# Editing an antibody Fv against flagellar protein FlbD

Target, FlbD from Aeromicrobium: MIQLHHSDGRGFWLNPDLVETLSDADPWTRIDLVSDRAMLVTETPDEVAAIIDAYRVDLSRRATAPAEAPAAPQRDAQVIQLRR

Starting Fv (chains H: and L:, each numbered sequentially; target residues carry no prefix): VH: EVQLVESGPALVKPTQTLTLTCSFSGFSLSSTSIPVSWIRQPPGKALEWLALILLVSGSDYITYSSSLKTRLTISKDTSKSQVVLTMTNMDPVDTATYYCARLSVDDYNPSLYFDLWGRGTLVTVSS VL: QPVLTQPPSASGTPGQRVTISCSGSSSNFRAGSVSWYQQVPGTAPKLLIYGNDKRPSGVPDRFSGSKSATSASLAISGLQSEDEADYYCAAEDYGDGITTVFGGGTKLTVL

Every structure and outcome here is a computed prediction, with no laboratory measurement behind it.

## Design 1: H:L54->W, H:V105->L, H:D107->P, H:P110->I

Problem: The starting Fv is the template, meaning the best design so far. Would these edits improve it?

Solution: Probably not; predicted binding is far worse. In the template, H:L54 and H:V105 rest against W28, H:P110 meets A38 and L40, and H:D107 pairs backbones with L40. The variant has no reliable pose, but proline lacks a backbone NH and might disrupt that pairing.

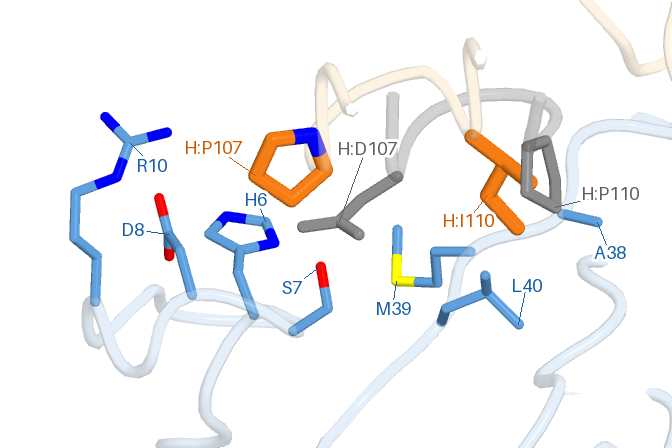
H:D107->P and H:P110->I near H6, A38 and L40, with old side chains gray, new ones orange and target residues blue. Here and below, any dashes link polar atoms that lie close in one sampled model; a bond that most other predictions lack is treated as absent in the text.

## Design 2: H:D107->L, L:A31->Q

Problem: Will this pair let the binder engage FlbD more strongly?

Solution: No, weaker binding is predicted. H:L107 still touches H6 but gives up aspartate's hydrogen bonds to H6 and S7 and the backbone pairing with L40, a plausible cause. L:Q31, like alanine, only grazes R30.

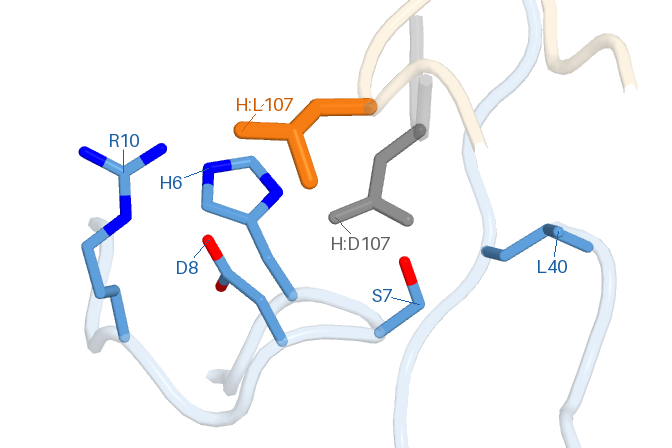
H:D107->L beside H6, S7 and L40.

## Design 3: H:P110->A, L:G32->S

Problem: Assume both edits are introduced. Is binding predicted to drop?

Solution: No, it is predicted to stay about level, so the template stands. Alanine supplies the NH that proline lacks, and H:A110 gains a backbone hydrogen bond with A38 and contact with M39. Lost hydrogen bonds from H:D107 to H6 and from H:N109's side chain to A38 may offset this. Neither L:G32 nor L:S32 consistently reaches FlbD.

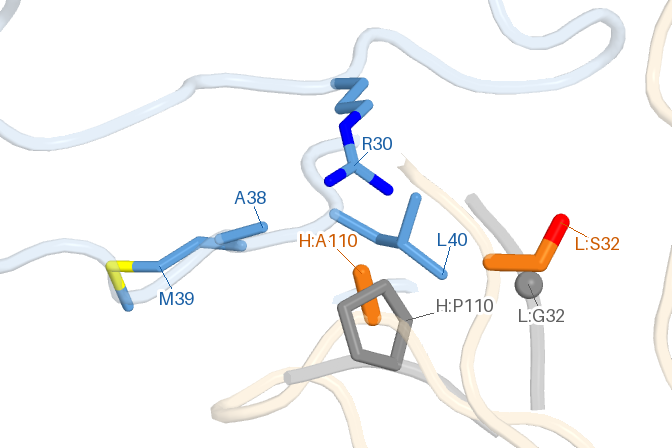
H:P110->A and L:G32->S with R30, A38, M39 and L40.

## Design 4: H:Y61->I, H:P110->R

Problem: Consider these edits. Do they raise, lower or preserve binding?

Solution: They lower predicted binding sharply. Isoleucine removes the aromatic side chain that covers D26 and P27, while arginine may be too long and charged to sit against A38 and L40. Without a dependable pose, both explanations are tentative.

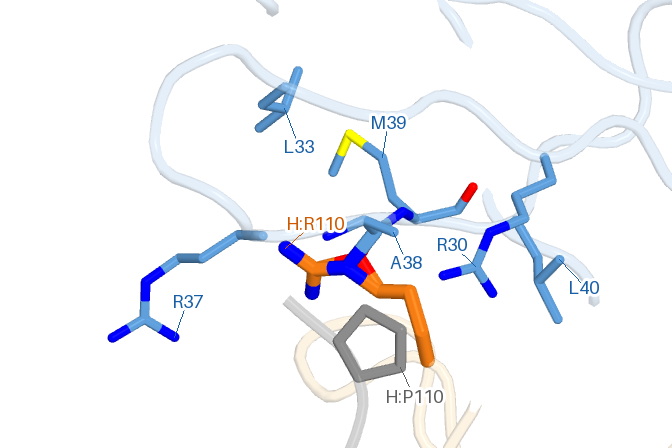
H:P110->R near R30, A38 and L40.

## Design 5: H:V56->I, H:Y61->Q, H:Y108->R, H:N109->I

Problem: Is this variant worth synthesizing for tighter binding?

Solution: No, it is expected to bind worse. The original residues touch P27 (H:V56), D26 and P27 (H:Y61), R37 (H:Y108) and A38 (H:N109). The new contacts are uncertain, though H:R108 could repel the likewise positive R37.

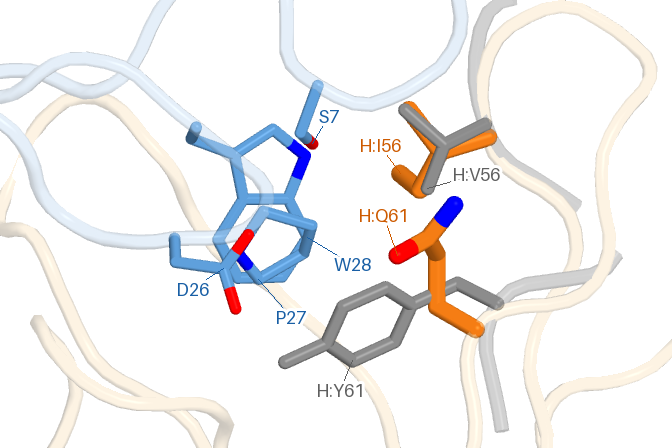
H:V56->I and H:Y61->Q near D26, P27 and W28.

## Design 6: H:V56->T, H:V105->N, H:N109->T, L:I98->V

Problem: Would this combination make the binder better?

Solution: Probably not; it looks much worse in the prediction. H:V56, H:V105 and L:I98 form a nonpolar cover over P27 and W28 that smaller or polar replacements may loosen. H:N109's side-chain bond to A38 is also at risk, but the variant cannot be placed reliably.

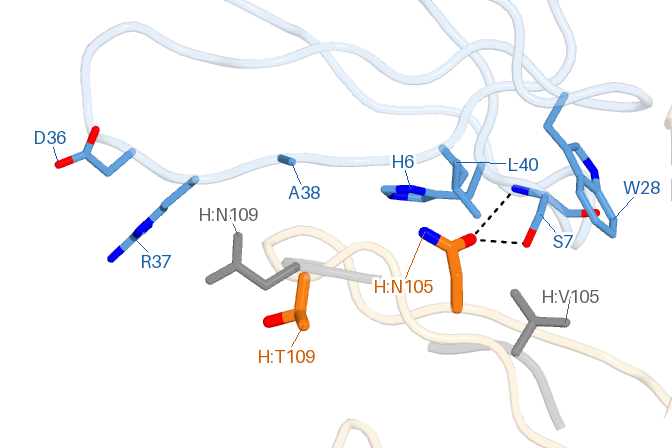
H:V105->N and H:N109->T with W28, R37 and A38.

## Design 7: H:S57->K, H:Y108->D

Problem: Will these edits strengthen the binder's hold?

Solution: Yes, stronger binding is predicted, and this becomes the template. Where serine only brushes T42, H:K57 lies against it, hydrogen-bonds to its backbone and forms a salt bridge with E47. H:D108 replaces tyrosine's hydrogen bond and packing at R37 with a salt bridge. Both edits complement target charges, so either could help.

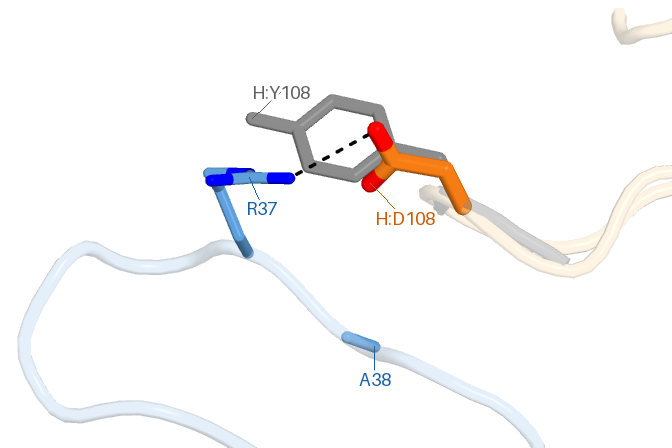
H:Y108->D beside R37 and A38.

## Design 8: H:L54->I, H:D107->E

Problem: Suppose this pair is introduced. Is binding predicted to drop?

Solution: Yes, it is, and the template stays. H:I54 keeps leucine's contact with W28. The longer H:E107 still hydrogen-bonds to S7, but loses the L40 backbone pairing and brings negative charge near D8, both possible penalties.

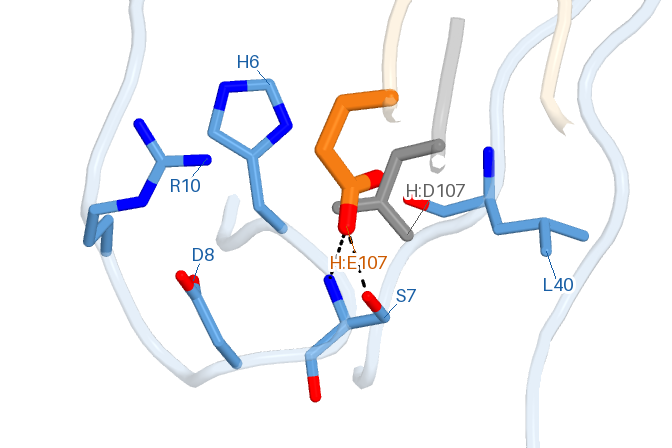
H:D107->E near S7, D8 and L40.

## Design 9: H:N109->Q, H:P110->N

Problem: Consider these neighboring edits. Is binding raised, lowered or preserved?

Solution: Predicted binding is lowered. Just one carbon longer than asparagine, H:Q109 loses the hydrogen bonds to A38, while H:N110 keeps proline's packing partners. The H:D108 salt bridge to R37 also disappears, suggesting that the loop fits this strand less well.

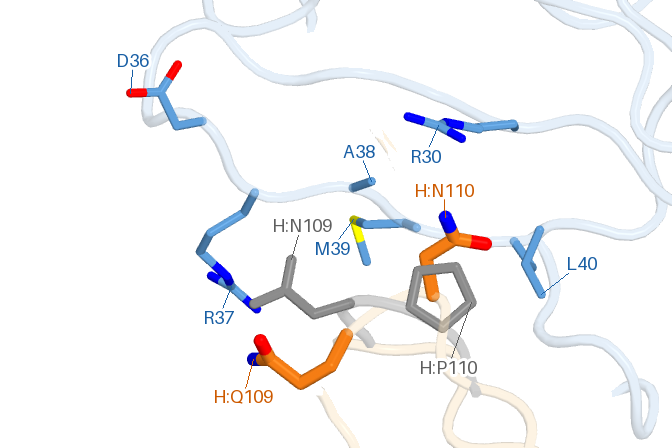
H:N109->Q and H:P110->N along R37, A38 and L40.

## Design 10: H:P110->G, H:L112->R

Problem: Is this variant worth making if the goal is tighter binding?

Solution: No, it is predicted to bind far worse. H:G110 loses proline's packing against A38 and L40, while H:R112, like leucine, hardly reaches W28. H:D107 gains a salt bridge with R10 but leaves L40 and nears D8. Flexible glycine may let the loop slip.

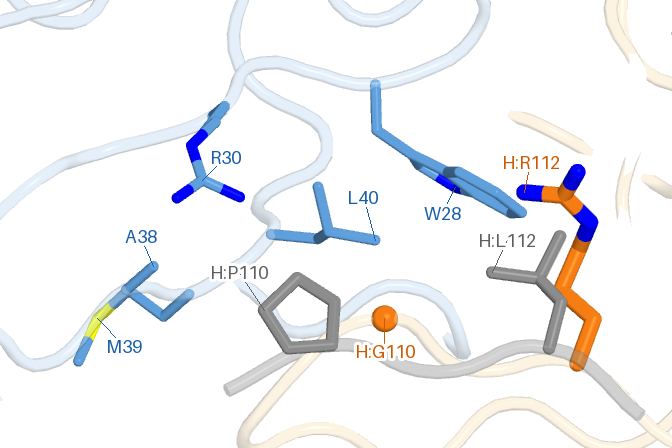
H:P110->G and H:L112->R with W28, A38 and L40.

## Design 11: H:V56->Y, H:N109->I, H:P110->Y, L:A31->Y

Problem: Would these edits give a better binder?

Solution: Probably not; modelled binding is far weaker. H:Y56, H:Y110 and L:Y31 add hydrogen bonds with P27, A38 and R30, respectively. However, H:I109 loses asparagine's bonds to A38, and the salt bridges to E47 and R37 vanish. Accommodating the bulk may cost more than it adds.

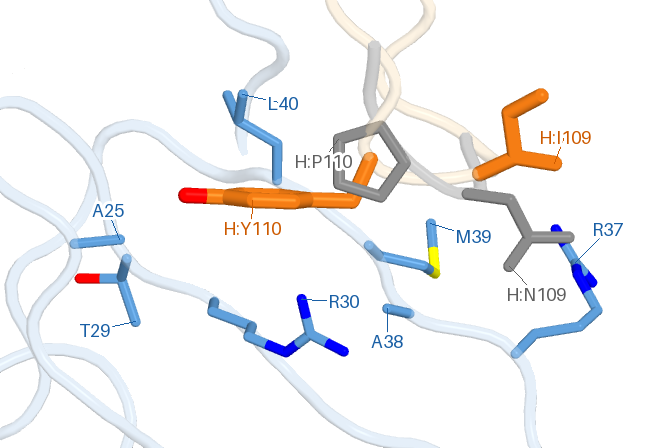
H:P110->Y and H:N109->I near R30, R37, A38 and L40.

## Design 12: H:P110->V, H:L112->M

Problem: Will this pair make the Fv grip more tightly?

Solution: No, a weaker grip is expected. H:V110 adds M39 to proline's contacts, and H:M112 settles against W28, which leucine only skims. That nonpolar packing apparently fails to repay losing H:D108's salt bridge to R37 and H:N109's side-chain bond to A38.

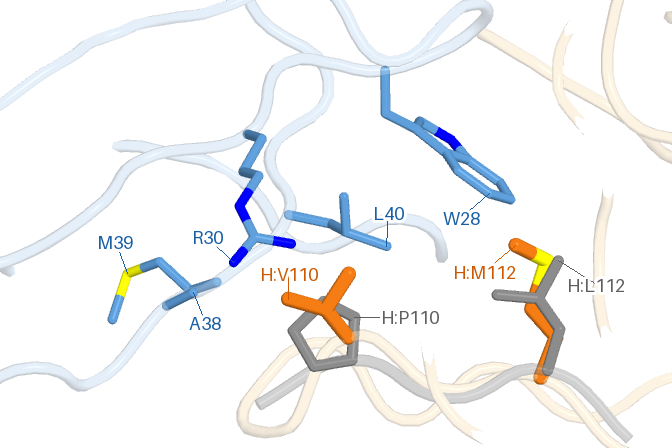
H:P110->V and H:L112->M with W28, A38 and M39.

## Design 13: H:Y61->F, L:I98->L

Problem: Assume these edits are made. Is binding predicted to fall?

Solution: No, it is predicted to rise, and both join the template. H:F61 loses tyrosine's hydrogen bonds to D26 but keeps its ring against D26 and P27, suggesting that the hydroxyl is dispensable. L:L98 retains contact with P27 and W28 and adds a backbone bond with D26. New packing of H:L112 against W28 and L:Y94 against A25 may contribute.

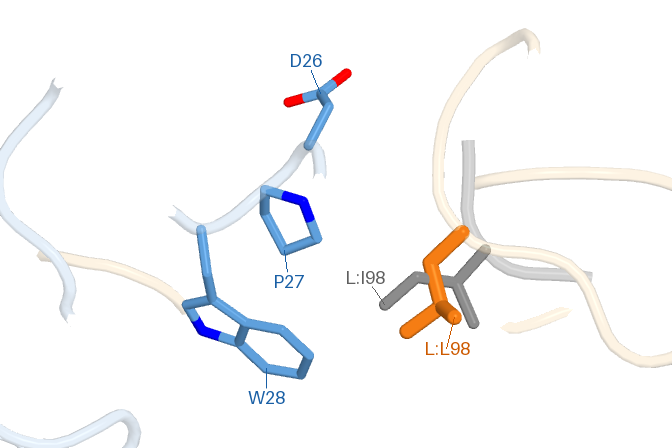
L:I98->L beside D26, P27 and W28.

## Design 14: H:V56->H, L:G97->D

Problem: Consider this pair. Does it raise, lower or preserve binding?

Solution: It roughly preserves predicted binding, so neither edit is kept. H:H56 retains valine's P27 contact, hydrogen-bonds to that backbone and reaches T42. L:D97 loses glycine's faint contact with D26, and L:L98 releases D26 and P27, perhaps cancelling the gains.

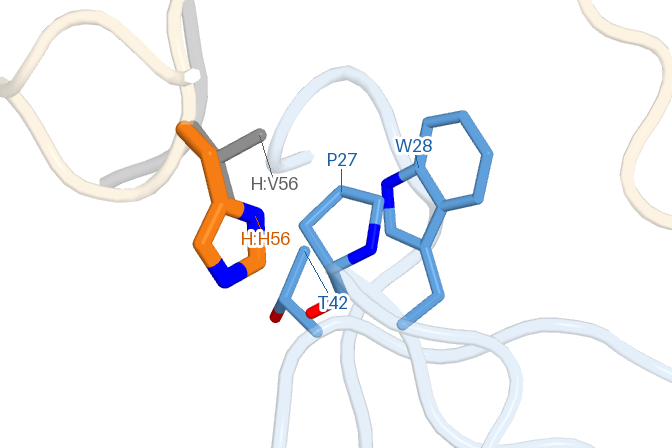
H:V56->H near P27, W28 and T42.

## Design 15: H:D107->Y, H:P110->A, L:R30->Q, L:A31->N

Problem: Does this variant merit synthesis for tighter binding?

Solution: Likely yes; predicted binding improves, and it becomes the template. H:Y107 gives up aspartate's hydrogen bonds to S7 but keeps the L40 pairing, reaches W28 and removes the negative charge beside D8. H:A110 again adds an A38 backbone bond and M39 contact. L:N31 gains a backbone hydrogen bond to R30, while L:Q30 remains off the interface. Together, the gains apparently outweigh the losses, which include H:K57's salt bridge to E47.

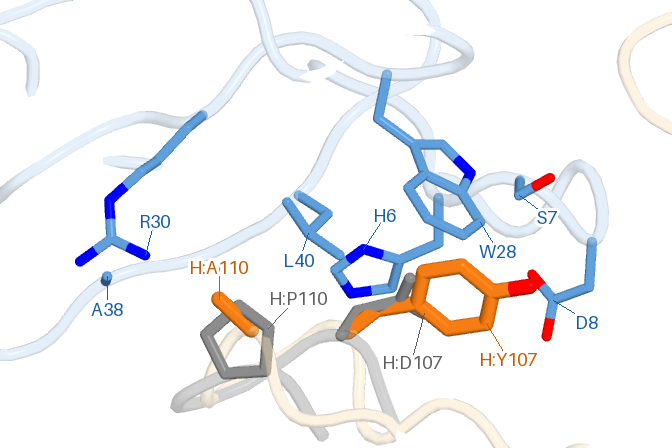
H:D107->Y and H:P110->A with H6, D8, W28, A38 and L40.

## Design 16: H:S31->T, L:Y94->H

Problem: Would these edits improve the binder?

Solution: Probably not; computed binding is worse. Neither H:S31 nor H:T31 makes lasting contact. L:H94 keeps tyrosine's packing against A25 and W28 and adds hydrogen bonds to the A25 and D26 backbones, so the contacts do not explain the decline.

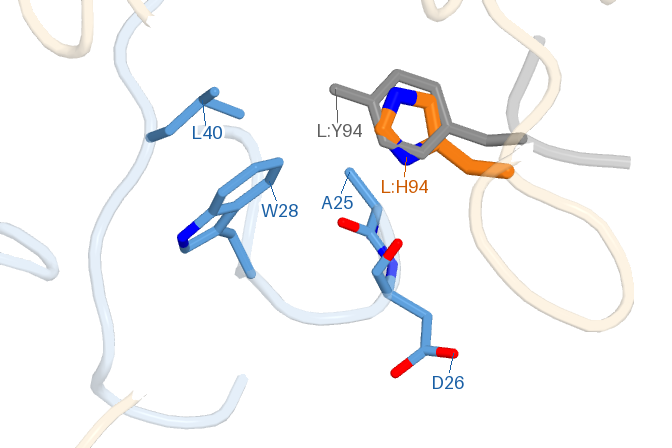
L:Y94->H beside A25, D26 and W28.

## Design 17: H:F61->Y, L:Y94->H

Problem: Will this combination engage FlbD more strongly?

Solution: No, less strongly, according to the prediction. H:Y61 regains a hydrogen bond to D26, while L:H94 bonds to the A25 and D26 backbones but loses W28. Polar groups must shed water to form such bonds, which may erase their benefit.

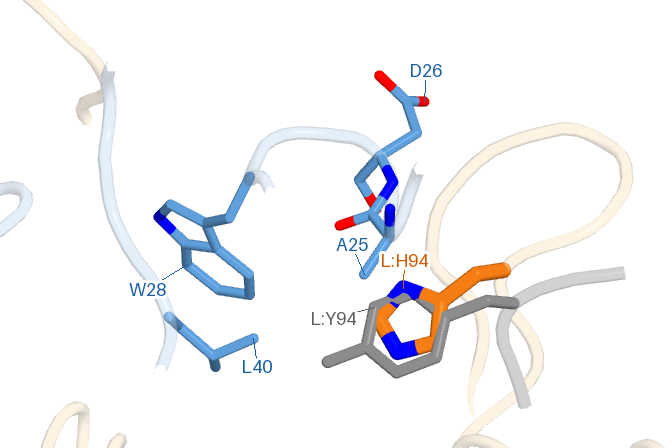
L:Y94->H with A25, D26, W28 and L40.

## Design 18: H:L54->M, H:F61->Y

Problem: Suppose both edits are made. Is binding predicted to drop?

Solution: Yes, a drop is predicted, and the template stays. H:M54 touches P27 as well as W28, and H:Y61 adds hydrogen bonds to D26. Elsewhere, H:D108 loses its salt bridge with R37, a possible cause.

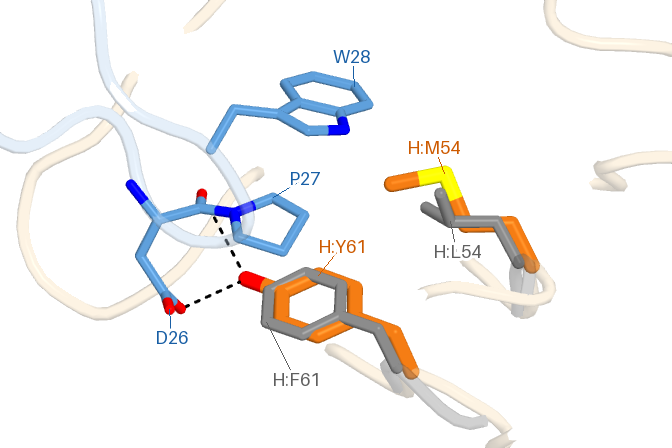
H:L54->M and H:F61->Y near D26, P27 and W28.

## What FlbD wants from a binder

Design 15 is the best overall, with far better predicted binding than the start. It carries H:S57->K, H:Y61->F, H:D107->Y, H:Y108->D, H:P110->A, L:R30->Q, L:A31->N and L:I98->L.

Final sequence: VH: EVQLVESGPALVKPTQTLTLTCSFSGFSLSSTSIPVSWIRQPPGKALEWLALILLVKGSDFITYSSSLKTRLTISKDTSKSQVVLTMTNMDPVDTATYYCARLSVDYDNASLYFDLWGRGTLVTVSS VL: QPVLTQPPSASGTPGQRVTISCSGSSSNFQNGSVSWYQQVPGTAPKLLIYGNDKRPSGVPDRFSGSKSATSASLAISGLQSEDEADYYCAAEDYGDGLTTVFGGGTKLTVL

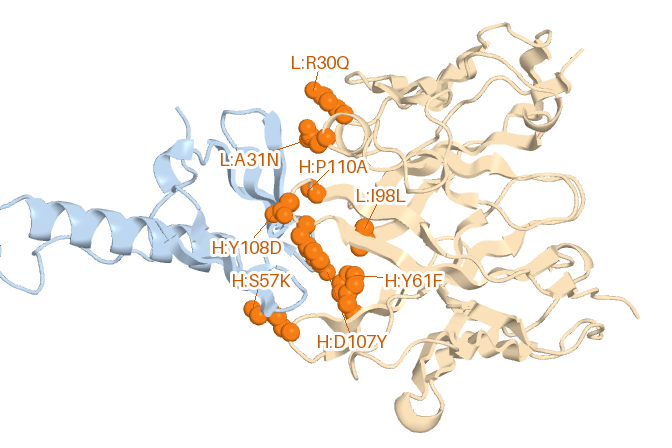
The whole final complex, with FlbD pale blue, the binder pale orange and side chains that differ from the start as orange spheres.

Because every design combines edits, preferences at single positions are inferences. The predictions favor a CDR-H3 loop that pairs its backbone with the target strand from R37 to L40. That arrangement uses aromatic, uncharged H:Y107, acidic H:D108 facing R37, the short amide H:N109 and compact H:A110.

Around A25 to W28, they favor nonpolar and aromatic packing from H:L54, H:V56, H:F61, H:V105, H:L112, L:Y94 and L:L98. Long, basic H:K57 and polar L:N31 add hydrogen bonds at T42 and R30.

They argue against replacing H:N109, putting glycine or bulky residues in place of H:A110, removing H:F61's ring, swapping L:Y94 for histidine, or pushing negative charge toward D8. Extra contacts are not expected to pay when they cost the R37 salt bridge or the L40 backbone pairing.